Designing a minibinder against a YraN family protein

Target, a YraN family protein from Gulosibacter: MARHITLGRDGEELAARYLSETGFEIVDRNWRCSDGEVDIVARGRGHLVFFEVKTRSSIGSGHPLDAITPTKVRRMMRVAHRWLDEHPGPFMPMRLDVVSIVMPRFASSTLLHIEGVGE

Starting binder and first baseline: RKHVTQIWLGGGASPEEKVRTIVLLMEEFMAYGLDDIAEGLEDYLEQAIADAEDQLRNRPGDLTEAEKRATRAAIRRARATLREARRRAAAR

Folding the sequences together gives this model.
Amino acid sequence: MARHITLGRDGEELAARYLSETGFEIVDRNWRCSDGEVDIVARGRGHLVFFEVKTRSSIGSGHPLDAITPTKVRRMMRVAHRWLDEHPGPFMPMRLDVVSIVMPRFASSTLLHIEGVGE
Amino acid sequence: RKHVTQIWLGGGASPEEKVRTIVLLMEEFMAYGLDDIAEGLEDYLEQAIADAEDQLRNRPGDLTEAEKRATRAAIRRARATLREARRRAAAR
Repeated sequence: MARHITLGRDGEELAARYLSETGFEIVDRNWRCSDGEVDIVARGRGHLVFFEVKTRSSIGSGHPLDAITPTKVRRMMRVAHRWLDEHPGPFMPMRLDVVSIVMPRFASSTLLHIEGVGE
Repeated sequence: RKHVTQIWLGGGASPEEKVRTIVLLMEEFMAYGLDDIAEGLEDYLEQAIADAEDQLRNRPGDLTEAEKRATRAAIRRARATLREARRRAAAR
């Protein structure tokens, strides 16, 4: 299996562990609809938060936050509203976040959590 | 507009490794014009510097001479990175 496919899976698992350890309750993962997909949905910090997880093998390899374009943010928002339509529950303010991970083969991983990318 | 940025470094990273990693991230974000994200890392870099200085001051026997030199060099680079980040903020 190609390194980048395994890297993405490992990055999402690291993100999930980070979120659980920092007080988030993960309520969905890898959810898809006709408008796109969301990697993690979690409750925490007074919000229902929709996460995009981006993983790379080194600093300098690709754009660190390519998930934060206006077009991508608009798509994330559409997916988030679709998720809400299909998962009724009590009101909670929603937020869009990005988790950017660098996962080198032979060194410690680094995770950046960027809050509120649609604000 | 300023984002809230948080960093989570893998367990077992040395103070010197933490300093180097945050510097590289800040330099990368500044190079892409993402200065507000880099600014969000400044307090983390200052803490990593403080931890590295504490190691040199209080536990030097845990480091080889080469590791001490690398740690001092990392601290010097990090302070230069902080100065550059602050200069860019003042110019805006």

All structures and outcomes here are computed predictions; none was measured in an experiment.

1. Problem: Binder T5, on the strand, rests against target I114, while binder E28, on the first helix, forms a salt bridge with target R56, a hydrogen bond to the G60 backbone and contacts with I59 and P64. What does T5K/E28A do? Solution: Predicted affinity falls sharply, and the baseline stays. The binder can no longer be placed reliably. Alanine cannot make the glutamate's polar bonds, which is a plausible cause, though T5K may contribute.

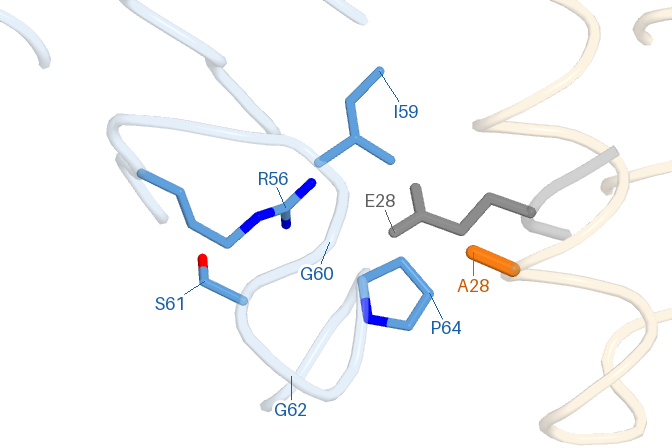
E28A near target R56, I59, G60 and P64, with the old side chain gray, the new one orange and target residues blue. Throughout, dashed lines are the polar contacts of just the one model drawn; the text follows the consensus of the predictions, so the two can differ.

2. Problem: On the binder strand, W8 lies against target Y18 and L111 and pairs with the L111 backbone; binder E28 bridges to target R56. How does W8E/E28L fare? Solution: It is strongly disfavored by the calculation and is dropped. L28 still meets target I59 and P64 but makes no polar bonds, and E8 only grazes target S109 and T110. Binder Q6 also loses its backbone pairing with target H113. The lost salt bridge and the rearranged strand could each be responsible.

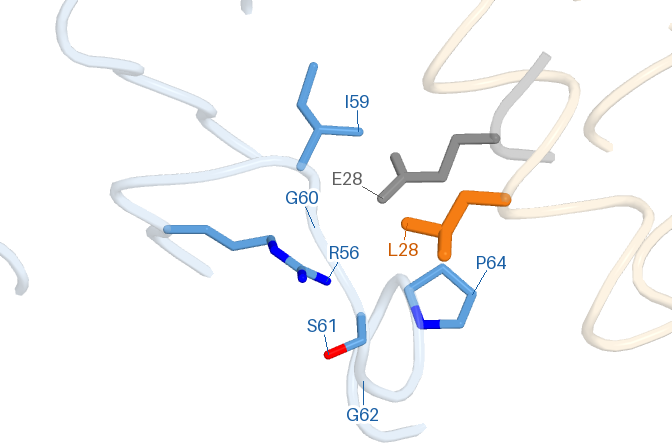
E28L beside target R56, I59, G60 and P64.

3. Problem: Binder V4 pairs its strand backbone with target E115, and binder E17, on the first helix, just brushes target A107 and S108. What follows from V4L/E17I? Solution: The design is predicted to bind more weakly, so the baseline holds. L4 keeps the valine's contacts, I17 has no stable partner, and binder H3 gains a hydrogen bond to the target E115 backbone. These contacts do not explain the decline.

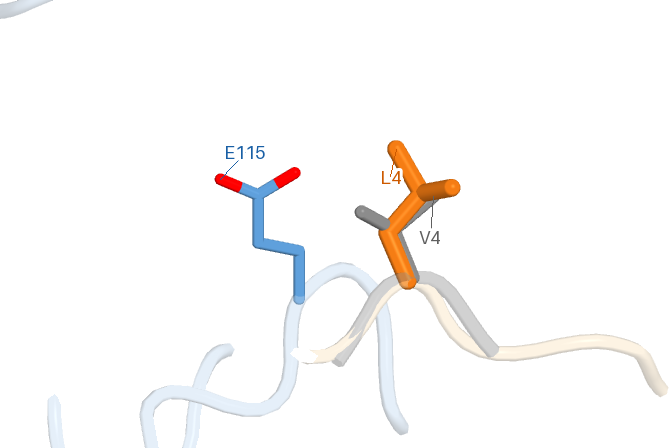
V4L next to target E115.

4. Problem: Beside the salt-bridging E28 on the binder's first helix, F29 sits against target P64, L65 and L112. What is the effect of E28A/F29L? Solution: The design is far inferior by the score and is set aside. A28 hardly reaches the target, and L29 loses target L112, which binder L41 now touches. Losing the polar bonds while shrinking a hydrophobic side chain probably weakens this patch, but the costs cannot be separated.

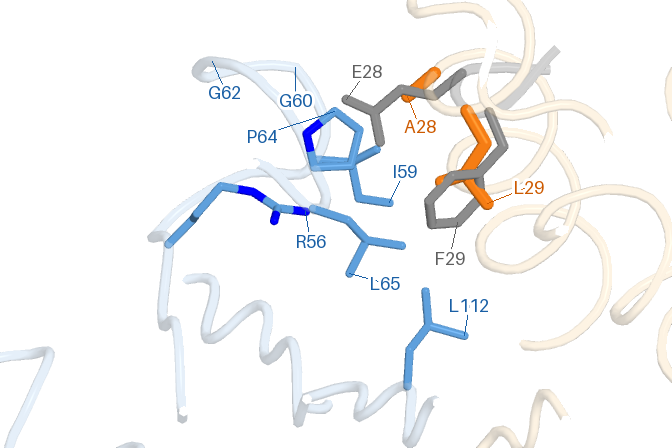
E28A/F29L with target R56, I59, P64, L65 and L112.

5. Problem: On the binder's first helix, E17 skims target A107 and S108, and L24 leans on target I59. Where does E17M/L24M leave the design? Solution: Predicted affinity is about the same, and the baseline is retained. M24 still touches target I59, while M17 makes no lasting contact. Position 24 seems to tolerate another side chain long enough to reach that isoleucine.

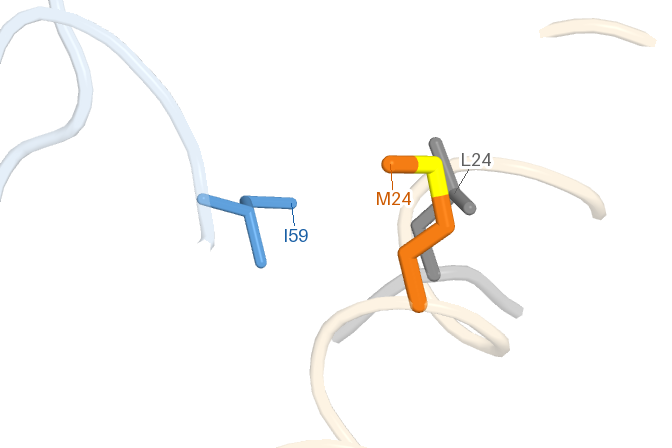
L24M beside target I59.

6. Problem: Binder R1 makes only glancing contact with target E119, and binder L25, on the first helix, meets target I59 and L112. How does R1D/L25F compare? Solution: Predicted affinity falls, and neither change is kept. D1 stays at the fringe, while F25 adds target V102 and T110 to the leucine's contacts. The ring may crowd a space suited to leucine, although the charge reversal at position 1 could also matter.

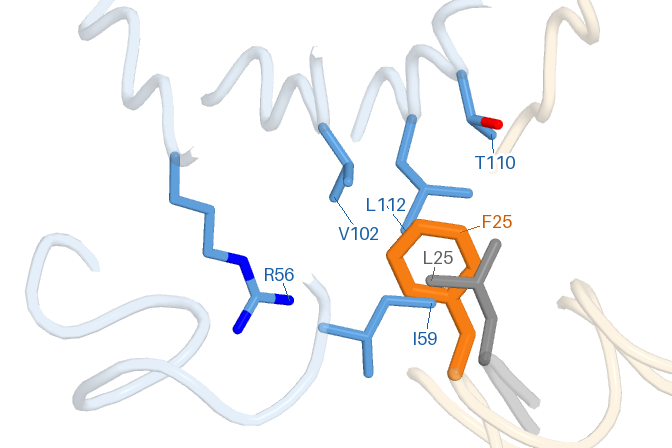
L25F among target I59, V102, T110 and L112.

7. Problem: Along the binder strand, T5 touches target I114, and W8 covers target Y18 and L111. What happens with T5N/W8N? Solution: The calculation disfavors the pair, and the baseline stands. N5 hydrogen-bonds to target E115 and the H113 backbone. N8 keeps the backbone pairing with target L111 but loses the ring's packing, and binder L25 parts from target L112. The new polar bonds may not repay the lost hydrophobic contact in this arrangement.

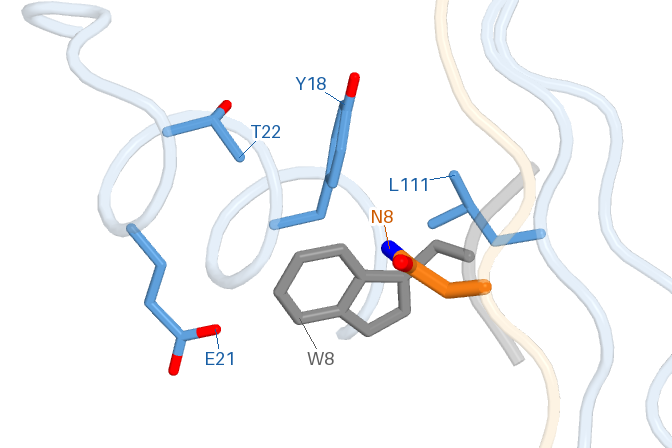
W8N near target Y18, E21, T22 and L111.

8. Problem: Binder L9, in the loop after the strand, rests on target T110, and binder L25 contacts target I59 and L112. What does L9S/L25W bring? Solution: It is predicted to bind more weakly and is discarded. S9 hydrogen-bonds to the target S109 backbone, and W25 extends to target V102, T110 and L111. Meanwhile binder I7 leaves target T110 and L112, and binder G10 loses its pairing with target S109. The bulky ring may displace the strand, though L9S could do so too.

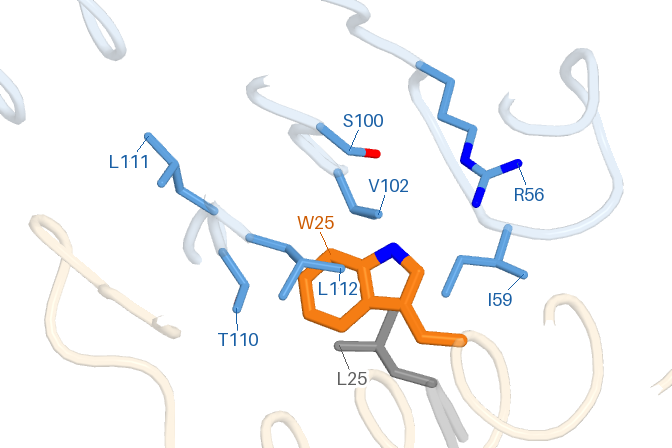
L25W among target I59, V102, T110, L111 and L112.

9. Problem: Binder L25 and F29, a helical turn apart, together cover target I59, P64, L65 and L112. What comes of L25V/F29D? Solution: Predicted affinity falls steeply, leaving the baseline in place. No dependable bound arrangement emerges. Putting a charged aspartate against a hydrophobic patch is probably costly, and the shorter valine may loosen the fit further.

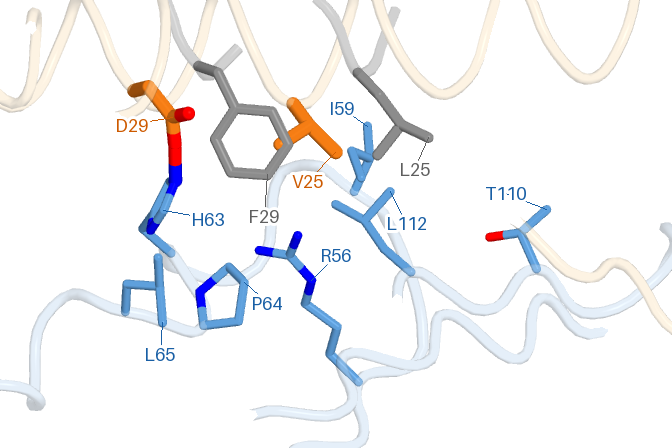
L25V/F29D with target I59, P64, L65 and L112.

10. Problem: Binder W8 contacts target Y18 and pairs with the L111 backbone, while binder R59 lies in a loop with no regular target partner. How does W8D/R59H fare? Solution: The design is predicted to bind more tightly and becomes the baseline. D8 only grazes target S108, S109 and T110, and the strand appears to slide by one residue: binder I7 leaves target T110 and L112 and takes over the tryptophan's partners. Binder Q6 trades its pairing with target H113 for a hydrogen bond to T110, binder K2 bonds to the target G116 backbone, and binder H3 settles against target E115. This alignment may fit better, although R59H is not tested alone. W8E shows signs of a similar slide in design 2, where E28L may outweigh any benefit.

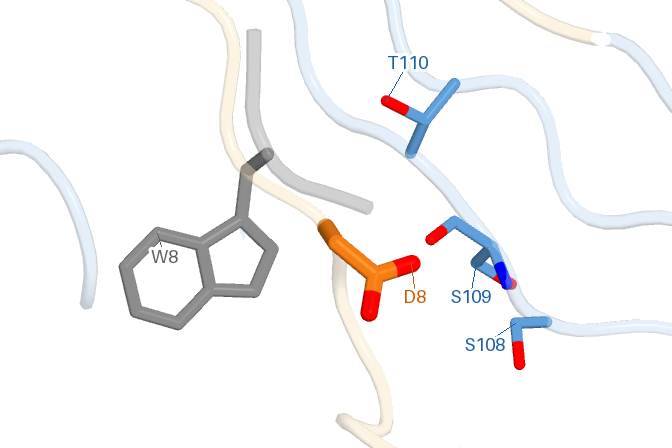
W8D near target S108, S109 and T110, with the old binder laid onto the new pose.

11. Problem: Binder I7 now touches target Y18 and pairs with the L111 backbone, whereas binder loop residue G12 has no steady partner. What does I7Y/G12Q do? Solution: It is inferior by the score, so design 10 remains the baseline. Y7 keeps those contacts, adding packing against target L111 and a hydrogen bond to E21, and binder T5 reaches target Y18. Q12 stays free. The added contacts do not account for the result; losing a flexible loop glycine might.

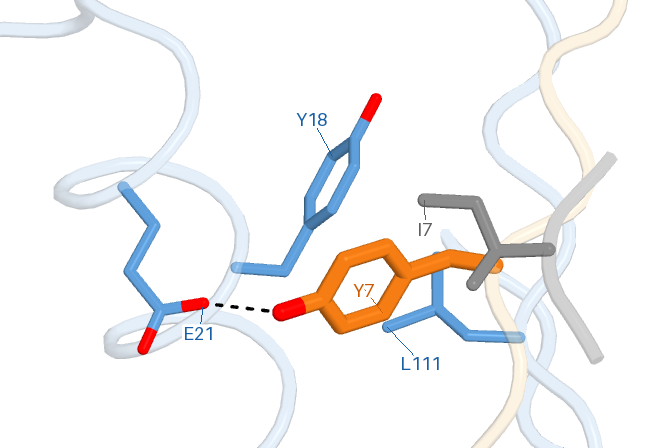
I7Y beside target Y18, E21 and L111.

12. Problem: Binder D8 lightly brushes target S108, S109 and T110, and binder E28 still bridges to target R56. What follows from D8T/E28K? Solution: The design is predicted to bind much more weakly and is dropped. Its placement on the target is uncertain. Lysine would bring a positive charge toward target R56, so repulsion is a likely factor, with D8T's share unknown.

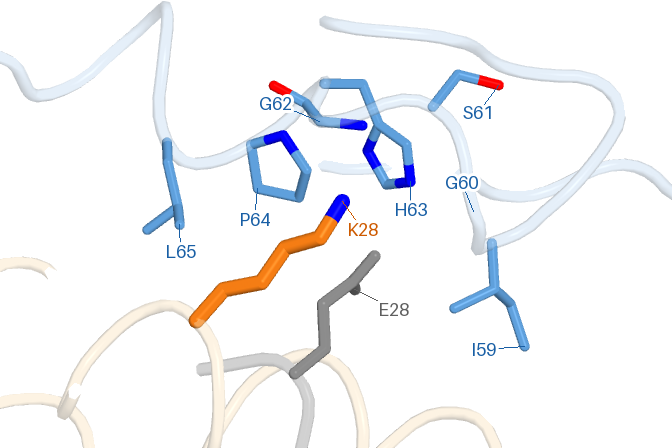
E28K by the target loop from I59 to L65.

13. Problem: Binder D8 sits loosely by target S108, S109 and T110, and binder L25 meets target I59 and L112. What is the effect of D8W/L25F? Solution: The calculation strongly disfavors it, and the baseline is unchanged. W8 lies against target L14, Y18 and L111, and F25 again adds target V102 and T110. The strand returns to its earlier pairing, and binder K2 and H3 lose their backbone bonds with target G116 and E115. Undoing the slide probably compounds the cost of an oversized residue at position 25.

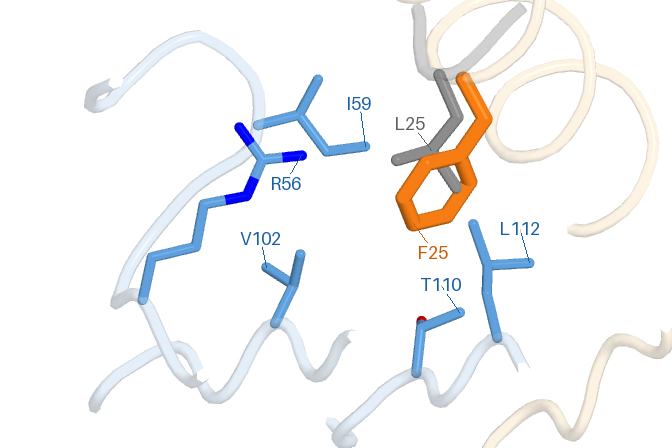
L25F with target R56, I59, V102, T110 and L112.

14. Problem: On the binder strand, Q6 hydrogen-bonds to target T110 and touches L112; binder L24 rests on target I59. How does Q6M/L24E compare? Solution: Predicted affinity rises, making this the new baseline. M6 lies against target T110 and L112, and E24 still reaches target I59. Binder A13 and E17 gain hydrogen bonds to target S108, while binder I7 and L9 give up contacts with target T110. Methionine may suit the largely nonpolar surface, and glutamate can pack with its stem while exposing its charge to water. Neither change can be credited alone.

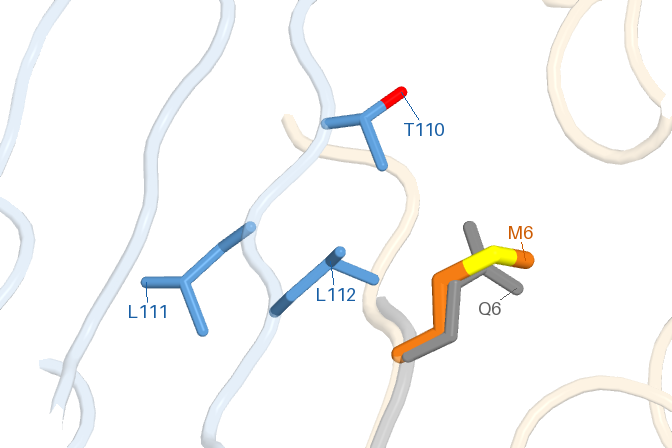
Q6M against target T110, L111 and L112.

15. Problem: On the binder's first helix, E17 now hydrogen-bonds to the target S108 backbone, and T21 skims target I59 and T110. What happens with E17S/T21M? Solution: The design is predicted to bind more weakly and is not carried forward. S17 loses touch with the target, and M21 gains no firmer contact. Target S108 bonds to binder D8 instead of binder A13, and binder I7 and Y32 lose some packing. Serine may be too short to secure this end of the helix.

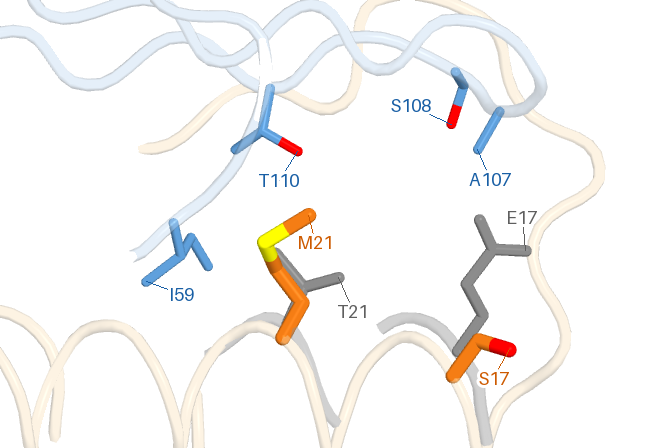
E17S/T21M near target I59, A107, S108 and T110.

16. Problem: Binder H3, just before the strand, engages target E115 through both backbone and side chain; binder E53, on the second helix, has no stable target contact. Where does H3R/E53I leave the design? Solution: It is about level by the score, so the baseline stays. R3 keeps the backbone pairing and packing but loses the side-chain hydrogen bond, and I53 remains uninvolved. The backbone seems to matter more than that bond at position 3.

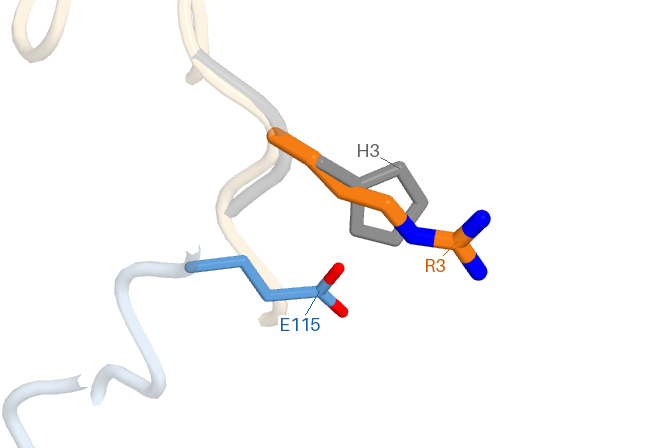
H3R next to target E115.

17. Problem: Binder E28 bonds to target R56 and G60, while binder Y32, a turn along the helix, lies over target G62, H63 and P64 and hydrogen-bonds to the H63 backbone. What does E28Q/Y32L bring? Solution: Predicted affinity falls, and the baseline holds. Q28 only brushes the target loop, and L32 moves to target L65. Binder E24 and L25 both lose target I59, though binder L9 and F29 pick up target T110 and I114, respectively. Glutamine has glutamate's size without its charge, which suggests that the charge matters, but the lost tyrosine may count as well.

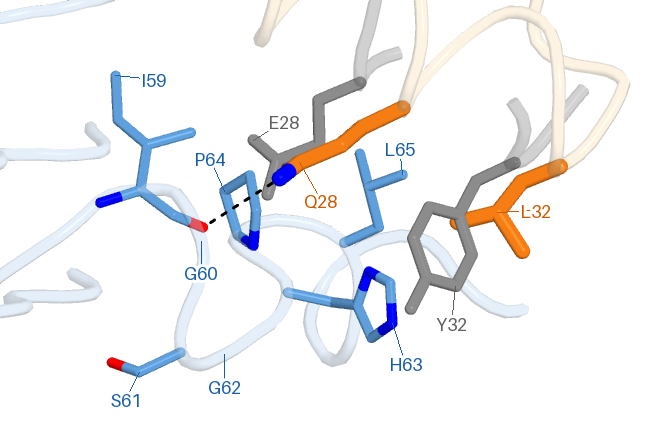
E28Q/Y32L along the target loop from I59 to L65.

The best design overall is design 14, which carries Q6M/W8D/L24E/R59H. It is predicted to bind far more tightly than the start, and its interface is modelled with confidence.

Final binder: RKHVTMIDLGGGASPEEKVRTIVELMEEFMAYGLDDIAEGLEDYLEQAIADAEDQLRNHPGDLTEAEKRATRAAIRRARATLREARRRAAAR

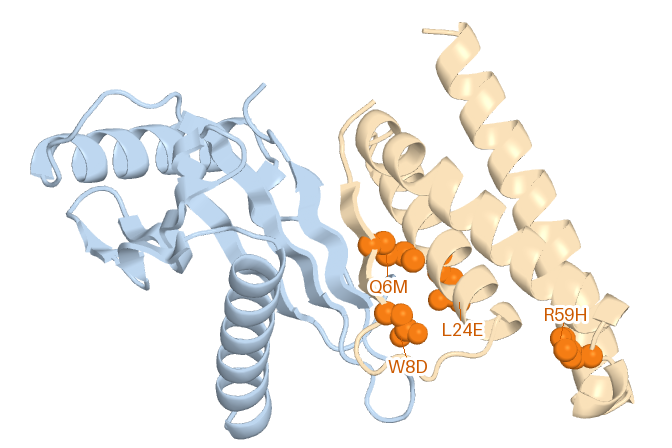
The whole final complex, with the target pale blue, the binder pale orange and side chains that differ from the start as orange spheres.

The predictions favor a binder that lays a strand alongside the target's, with the backbones of binder H3, T5, I7 and L9 paired to target E115, H113, L111 and S109. In the preferred alignment, hydrophobic side chains at binder positions 4 and 6 cover target L112, isoleucine at 7 meets target Y18, and aspartate replaces tryptophan at 8.

On the binder's first helix, they favor glutamate at 28 for target R56 and the G60 backbone, leucine at 25 and phenylalanine at 29 for the hydrophobic patch of target I59, P64, L65 and L112, and tyrosine at 32 for the loop around target H63. Glutamate at binder position 17 reaches target S108, while position 24 accepts leucine, methionine or glutamate.

The calculation disfavors every design that replaces binder E28, puts an aromatic ring at 25, or makes 29 smaller or charged. Because the changes come in pairs, these preferences are inferences, best supported where they recur. Extra contacts alone are a poor guide, as several larger side chains touch more of the target in designs predicted to bind more weakly.